Minibinder variants against an Aureimonas DSP-PTPase phosphatase

The target is an Aureimonas protein in which a DSP-PTPase phosphatase is fused to an NAD+ kinase domain; the sequence here may cover just one domain. The site is a patch of loops and helices offering hydrophobic side chains, arginines and exposed backbone.

Target sequence: MPALLGLTLLGGNLHEVGGGVIRAAQMSPADLASTIQAQGVRSILNLRGEHPDEAWWQEERAVAEANGVEYISVSLSARHKPDLTTMRHLAALMQGAPKPLLIHCLQGADRTGLASAIYELSQGQAAGEAADQLSLMFGHFPWLGNKTRAMDEAFADYSAADTTPSPAAASVAAR

Starting binder, 65 residues: MKVSKEFLKKYLDYIIERDAAMIALPGDDPPELIEQPDFNNITEEQKKMLKELEKVFEELYEKNQ

This is the structural model for those sequences.
């Protein structure tokens, strides 16, 4: 039995990001309910957006509601770079969401990897280390013409903009 | 090691098949019937192998920009 107790039993590309955030692939309603209980999940960030006419979205929302879990949907593309405003909004959402926060897309690799990297940067990780959230071990493969490279480009944009000092930080950096 | 080579092959076959399906279909999500590797149980040896592979692909990408 691996030391990753809840991760192994529940499947679904489930990993800890840190700072109260867990990342995953999309789960069945039963697996989601089990994950909520095993990990004490207090909020879910669905990166596939709202799909009110689709069973999977209806079922996820129902599972969250039945367990008193906040359910948040944001629409990201795995193949198109979100702009800085979108990524800053995503960072603020993850910072403010009740923890433990579960983030997911379909595969838990590309959109989830970007969100995880953004969150780790916001928590003080170095950009190079945060970028590891977009890696092969999570199923992210941005080479050979794969349009999911947009996630790596988005994080590069975000991390470059994050190093731009605020007025207060600019005063400190000028010393 | 034999187990590590089987893991890498299964992993790369999945990635290639998934990405081919994504190219053939509109949208950001592959067909649900594509069998995924067990991402939950990647050993430290397997992580090291994947990190080495990432370096190779990234170097090739940079050379062909």
């Amino acid at each position: 039995m691996p030391a990753l107790l809840g991760l192994t039993l529940l499947g679904g590309n489930l990993h800890e990001v840190g700072g109260g955030v867990i990342r995953a692939a999309q789960m069945s309603p039963a697996d989601l309910a089990s994950t909520i209980q095993a990990q004490g999940v207090r909020s879910i960030l669905n990166l596939r957006g709202e799909h009110p006419d689709e069973a999977w979205w209806q079922e996820e929302r129902a599972v969250a509601e039945a367990n008193g879990v906040e359910y948040i949907s944001v629409s990201l593309s795995a193949r198109h770079k979100p702009d800085l405003t979108t990524m800053r909004h995503l960072a603020a959402l993850m910072q403010g969401a009740p923890k433990p926060l579960l983030i997911h897309c379909l595969q838990g690799a590309d959109r989830t990897g970007l969100a995880s990297a953004i969150y780790e940067l916001s928590q003080g990780q170095a950009a190079g280390e945060a970028a590891d959230q977009l890696s092969l071990m999570f199923g992210h493969f941005p080479w050979l013409g794969n349009k999911t490279r947009a996630m790596d480009e988005a994080f590069a944009d975000y991390s470059a903009a994050d190093t731009t000092p605020s007025p207060a930080a600019a005063s400190v950096a000028a010393r | 090691m034999k187990v590590s080579k089987e893991f890498l092959k299964k992993y790369l076959d999945y990635i290639i098949e998934r990405d081919a399906a994504m190219i053939a279909l509109p949208g950001d999500d592959p067909p649900e019937l594509i069998e995924q590797p067990d991402f939950n149980n990647i050993t430290e040896e397997q992580k090291k192998m994947l990190k080495e592979l990432e370096k190779v692909f990234e170097e090739l990408y940079e050379k062909n920009q």

All structures and binding outcomes here are computed predictions rather than measurements. Each variant is made from, and compared with, the current lead, which at first is the starting binder. Mutations are always in the binder.

1. Methionine 22 to arginine, in the first helix, greatly reduces predicted binding. Met22 rests against target Arg79, whereas the variant has no reliable placement on the target. Repulsion between the two arginines is a plausible cause.

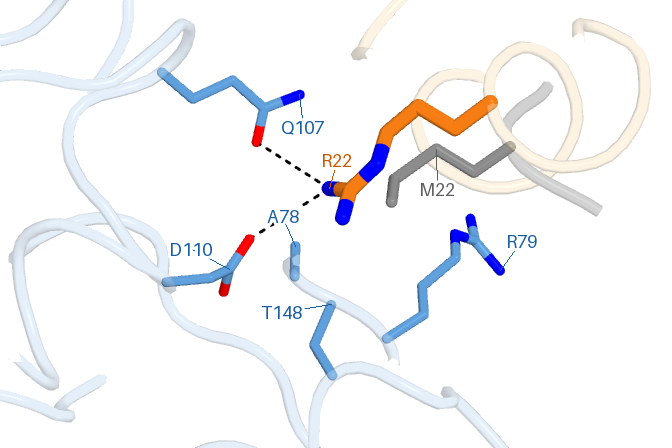
Methionine 22 to arginine near target Arg79 and Thr148, with the old side chain gray, the new one orange and target residues blue. Only one of the repeated predictions is pictured each time, with dashes for its possible hydrogen bonds; the discussion ignores those that don't recur across predictions.

2. Glutamate 54 to tyrosine, in the second helix, is computed to be strongly unfavorable. Glu54 lies against target Ser135, Leu136 and Trp143 and hydrogen-bonds to the Leu136 backbone. The variant's binding mode is uncertain, but the ring may be too bulky for this space.

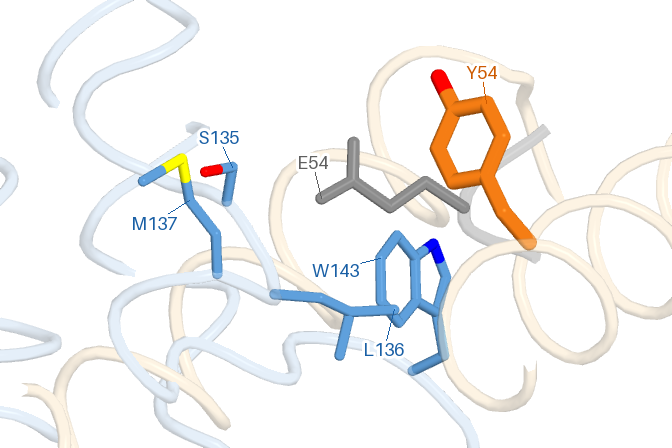
Glutamate 54 to tyrosine, overlaid on the earlier pose, with target Ser135, Leu136 and Trp143.

3. Tyrosine 11 to isoleucine, in the first helix, improves predicted binding and gives a new lead. Tyr11 touches target Leu136 and hydrogen-bonds to its backbone and that of Gly139, while Ile11 makes no consistent contact. However, binder Tyr14 now bonds to the Gly139 backbone, and binder Arg18 gains a salt bridge to target Asp110. The smaller residue may let these neighbors settle closer.

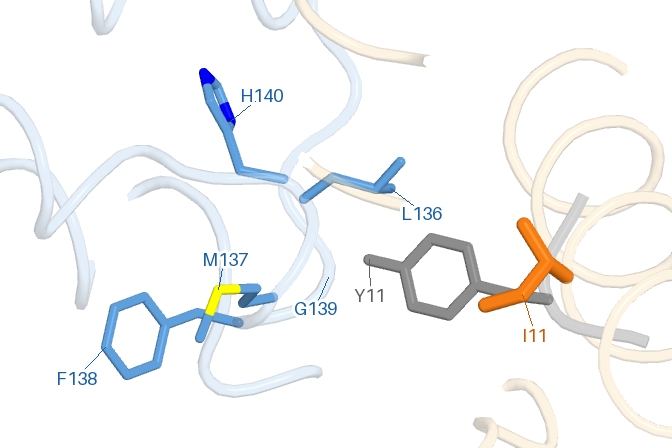
Tyrosine 11 to isoleucine beside the target stretch from Leu136 to His140.

4. With leucine 33 to proline, in the binder's long loop, predicted binding is sharply reduced. Leu33 leans on target Leu106 and Gln107, and the variant cannot be positioned with confidence. Proline probably sacrifices that packing and may distort the loop.

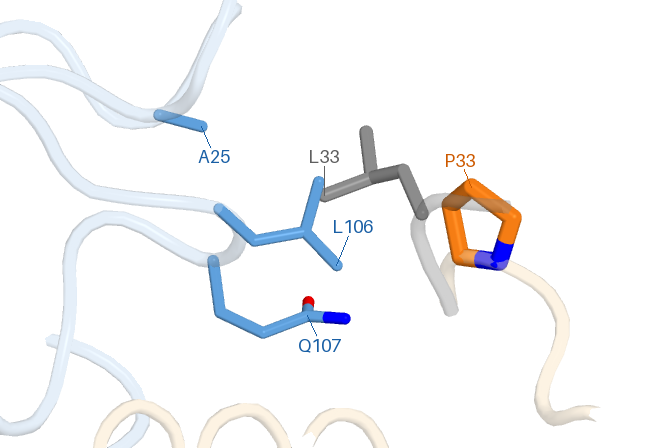
Leucine 33 to proline, overlaid on the earlier pose, with target Leu106 and Gln107.

5. Glutamate 58 to aspartate, in the second helix, reduces predicted binding. Both acids hydrogen-bond to target Trp143, but only glutamate forms a salt bridge with target Arg149. The charge is the same, so reach appears to matter.

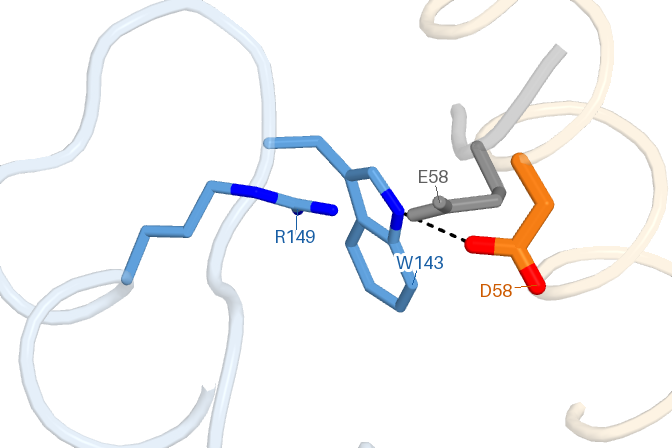
Glutamate 58 to aspartate with target Trp143 and Arg149.

6. Asparagine 40 to glycine, in the loop, leaves predicted binding essentially unchanged. Asn40 touches target Thr8, Gly11, Asn13 and Leu14 and hydrogen-bonds to the backbone of the last two; glycine only grazes the area. A new hydrogen bond from the binder's Phe39 backbone to target His15 may offset the loss. The current lead keeps Asn40.

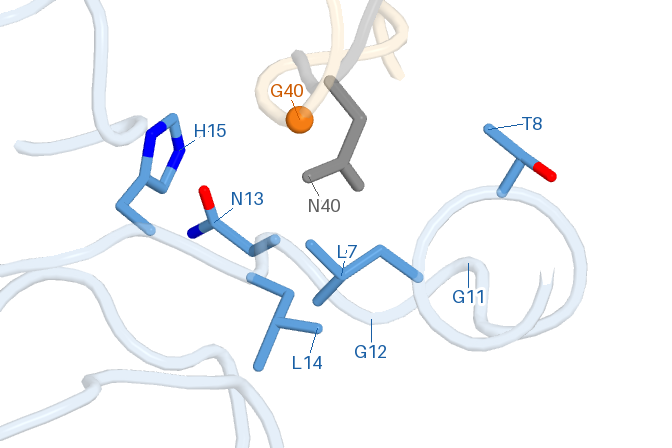
Asparagine 40 to glycine near target Asn13, Leu14 and His15.

7. Leucine 25 to tyrosine, also in the loop, is computed to be favorable and is carried forward. Either residue hydrogen-bonds to target Arg79 through its backbone, and the ring adds no contact. A few nearby hydrogen bonds even disappear, so the contacts do not explain the gain.

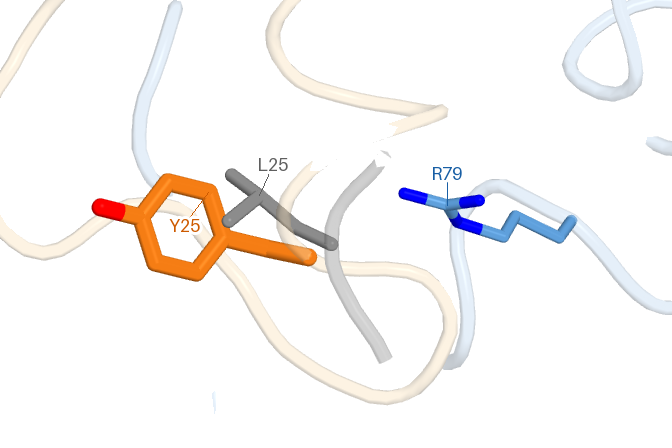
Leucine 25 to tyrosine with target Arg79.

8. After glutamate 32 to arginine, predicted binding is about the same, and the mutation is not kept. In the loop, Glu32 just brushes target Leu106, while Arg32 lies against target Gln107. Binder Pro30 and Leu33 lose their packing in this area, suggesting a roughly even trade.

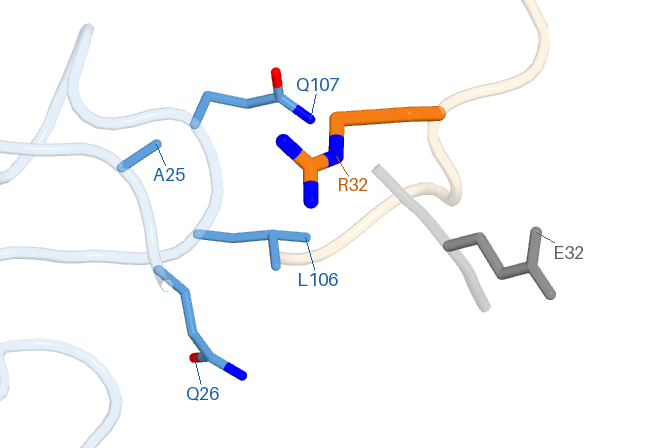
Glutamate 32 to arginine near target Leu106 and Gln107, with the old binder overlaid on the new pose.

9. Tyrosine 14 to asparagine, in the first helix, reduces predicted binding by a wide margin. Tyr14 sits against target Gly139 and hydrogen-bonds to its backbone. Asn14 has no lasting contact, probably because it is too short to span the gap.

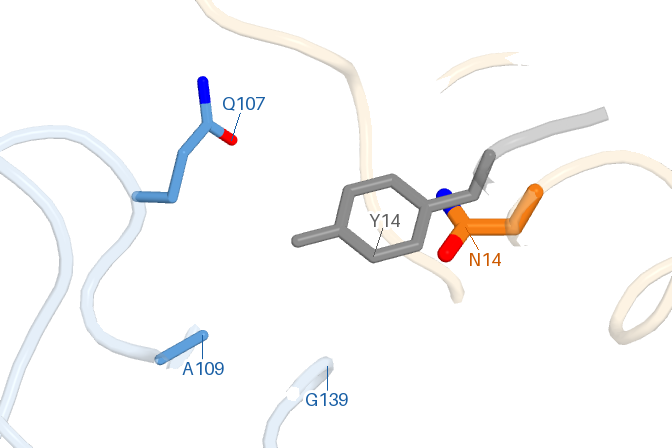
Tyrosine 14 to asparagine with target Gln107, Ala109 and Gly139.

10. Leucine 53 to lysine, in the second helix, is computed to be highly unfavorable. Leu53 makes a hydrophobic contact with target Leu136 that lysine does not maintain, and binder Tyr14 also loses its hold on target Gly139. A charged side chain seems poorly suited to this nonpolar spot.

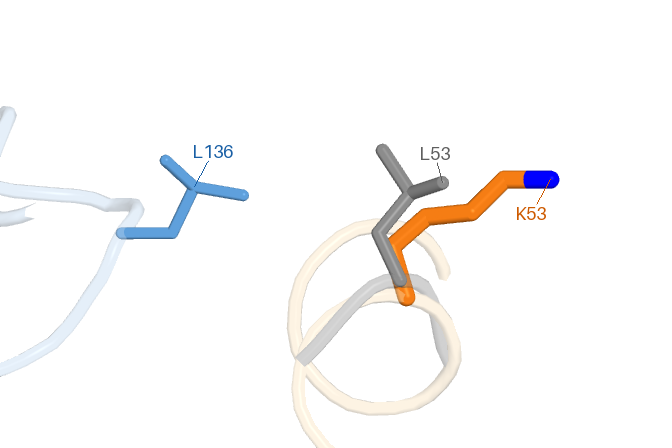
Leucine 53 to lysine beside target Leu136.

11. Tyrosine 25 to tryptophan reduces predicted binding, so Tyr25 stays. The backbone hydrogen bond to target Arg79 persists, while farther along the loop binder Phe39 and Asn40 lose contacts with target Asn13. The larger ring may shift the loop, though its own contacts offer no explanation.

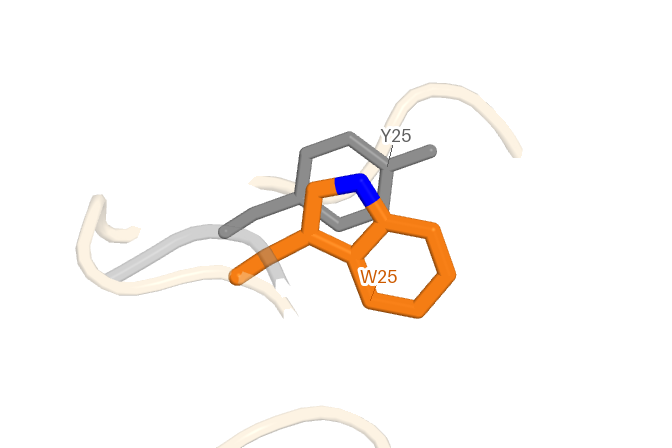
Tyrosine 25 to tryptophan, with no target residue near enough to draw.

12. Leucine 33 to tyrosine is computed to be unfavorable. Tyr33 still touches target Gln107, reaches Ala25 and Gly11, and hydrogen-bonds to the Gly11 backbone. It gives up target Leu106, however, and binder Phe39 and Asn40 lose contacts with target Asn13. Leucine apparently fits better despite its shorter reach.

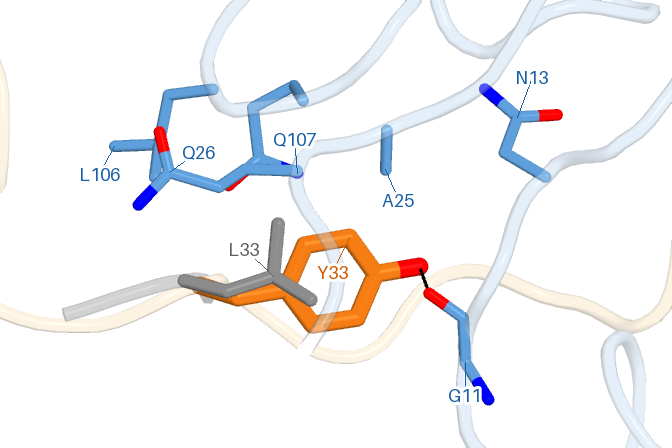
Leucine 33 to tyrosine among target Gly11, Ala25, Leu106 and Gln107.

13. With aspartate 29 to leucine, in the loop, predicted binding is reduced. Asp29 forms salt bridges with target Arg48 and Arg111; uncharged leucine merely skims target Arg79, Leu106 and Gln107. Binder Asp28 picks up a salt bridge to Arg48, but this seems insufficient to replace the original pairing.

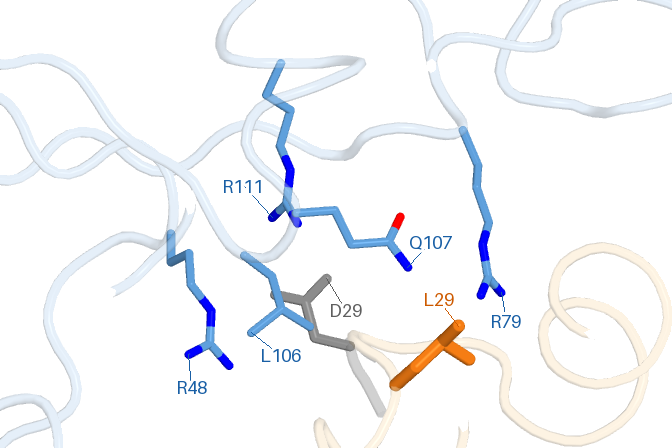
Aspartate 29 to leucine with target Arg48, Arg79, Leu106 and Arg111.

14. Arginine 18 to tyrosine, in the first helix, leaves predicted binding little changed. Arg18 touches target Gln107, pairs with Asp110 and bonds to the Gly139 backbone. Tyr18 instead hydrogen-bonds to target Asp110, Thr148 and the Phe141 backbone, and nestles against Phe141 and Asn146. The two arrangements appear comparable, and the current lead retains arginine.

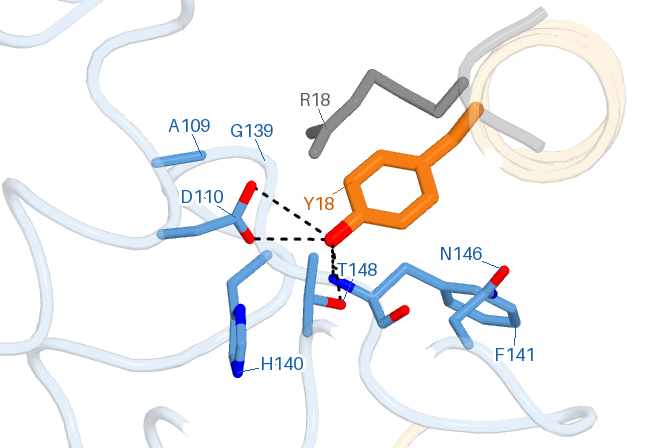
Arginine 18 to tyrosine with target Asp110, Phe141, Asn146 and Thr148.

15. Serine 4 to aspartate, near the binder's N-terminus, improves predicted binding, and the variant becomes the current lead. Neither residue is in regular contact with the target. The backbones of binder Asp28 and Ile34 gain hydrogen bonds to target Arg79 and Gln107, respectively, but how the mutation produces this is unclear.

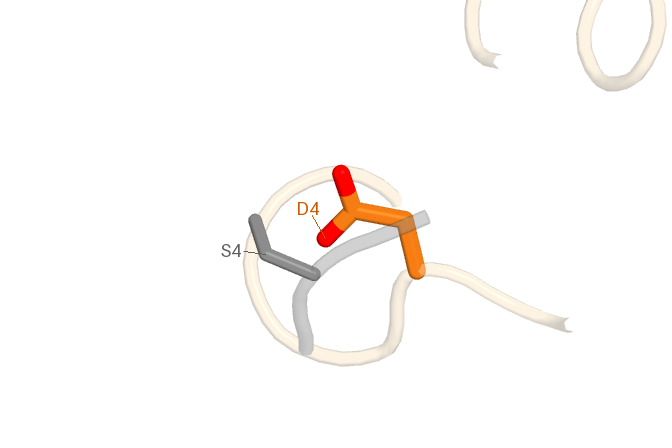
Serine 4 to aspartate, with no target residue close enough to show.

16. Tyrosine 14 to glutamine greatly reduces predicted binding. Gln14 makes only glancing contact with target Gln107 and Gly139, losing tyrosine's packing and hydrogen bond at Gly139. Together with the asparagine variant, this suggests that an amide cannot stand in for a long, rigid ring tipped with a hydroxyl.

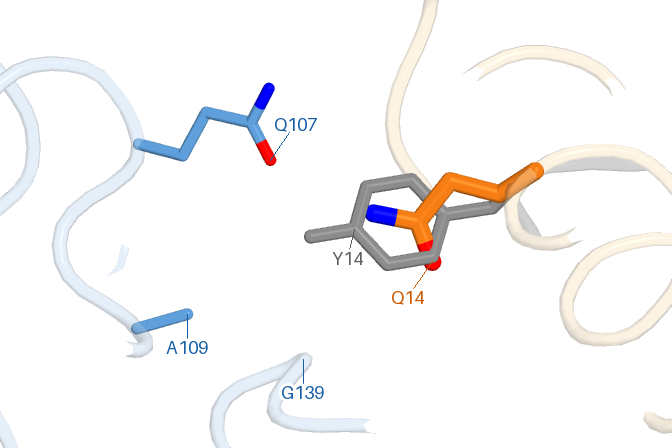
Tyrosine 14 to glutamine with target Gln107, Ala109 and Gly139.

The best design overall is variant 15, which combines tyrosine 11 to isoleucine, leucine 25 to tyrosine and serine 4 to aspartate. Its predicted binding is greatly improved over the start, and its interface is modelled with confidence.

Final sequence: MKVDKEFLKKILDYIIERDAAMIAYPGDDPPELIEQPDFNNITEEQKKMLKELEKVFEELYEKNQ

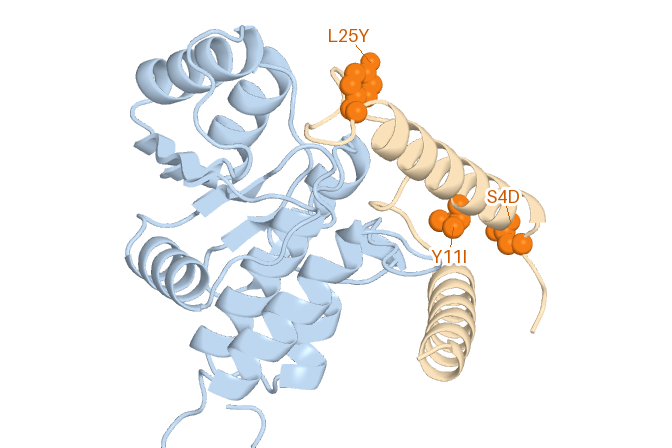
The final complex, with the target pale blue, the binder pale orange and side chains that differ from the start as orange spheres.

The predictions favor a binder that covers the target's Leu136 to Trp143 stretch with hydrophobic packing and well-placed hydrogen bonds. In the binder's helices, that means Tyr14 against target Gly139, Leu53 against target Leu136, Glu54 bonded to that leucine's backbone, and a full-length glutamate at 58 to reach target Arg149. In the loop, they favor an acid at 29 for target Arg48 and Arg111, and leucine at 33 for target Leu106 and Gln107.

Binder Ile11, which touches target Leu136 in the final model, is preferred to tyrosine, while Tyr25 and Asp4 are favored without a clear structural reason. Positions 18, 32 and 40 tolerate the one substitution tried at each. The largest computed penalties, and so the main things to avoid, are positive charge at 22 or 53, an amide at 14, proline at 33 and a bulky ring at 54. Tryptophan at 25 and tyrosine at 33 carry smaller but clear predicted costs.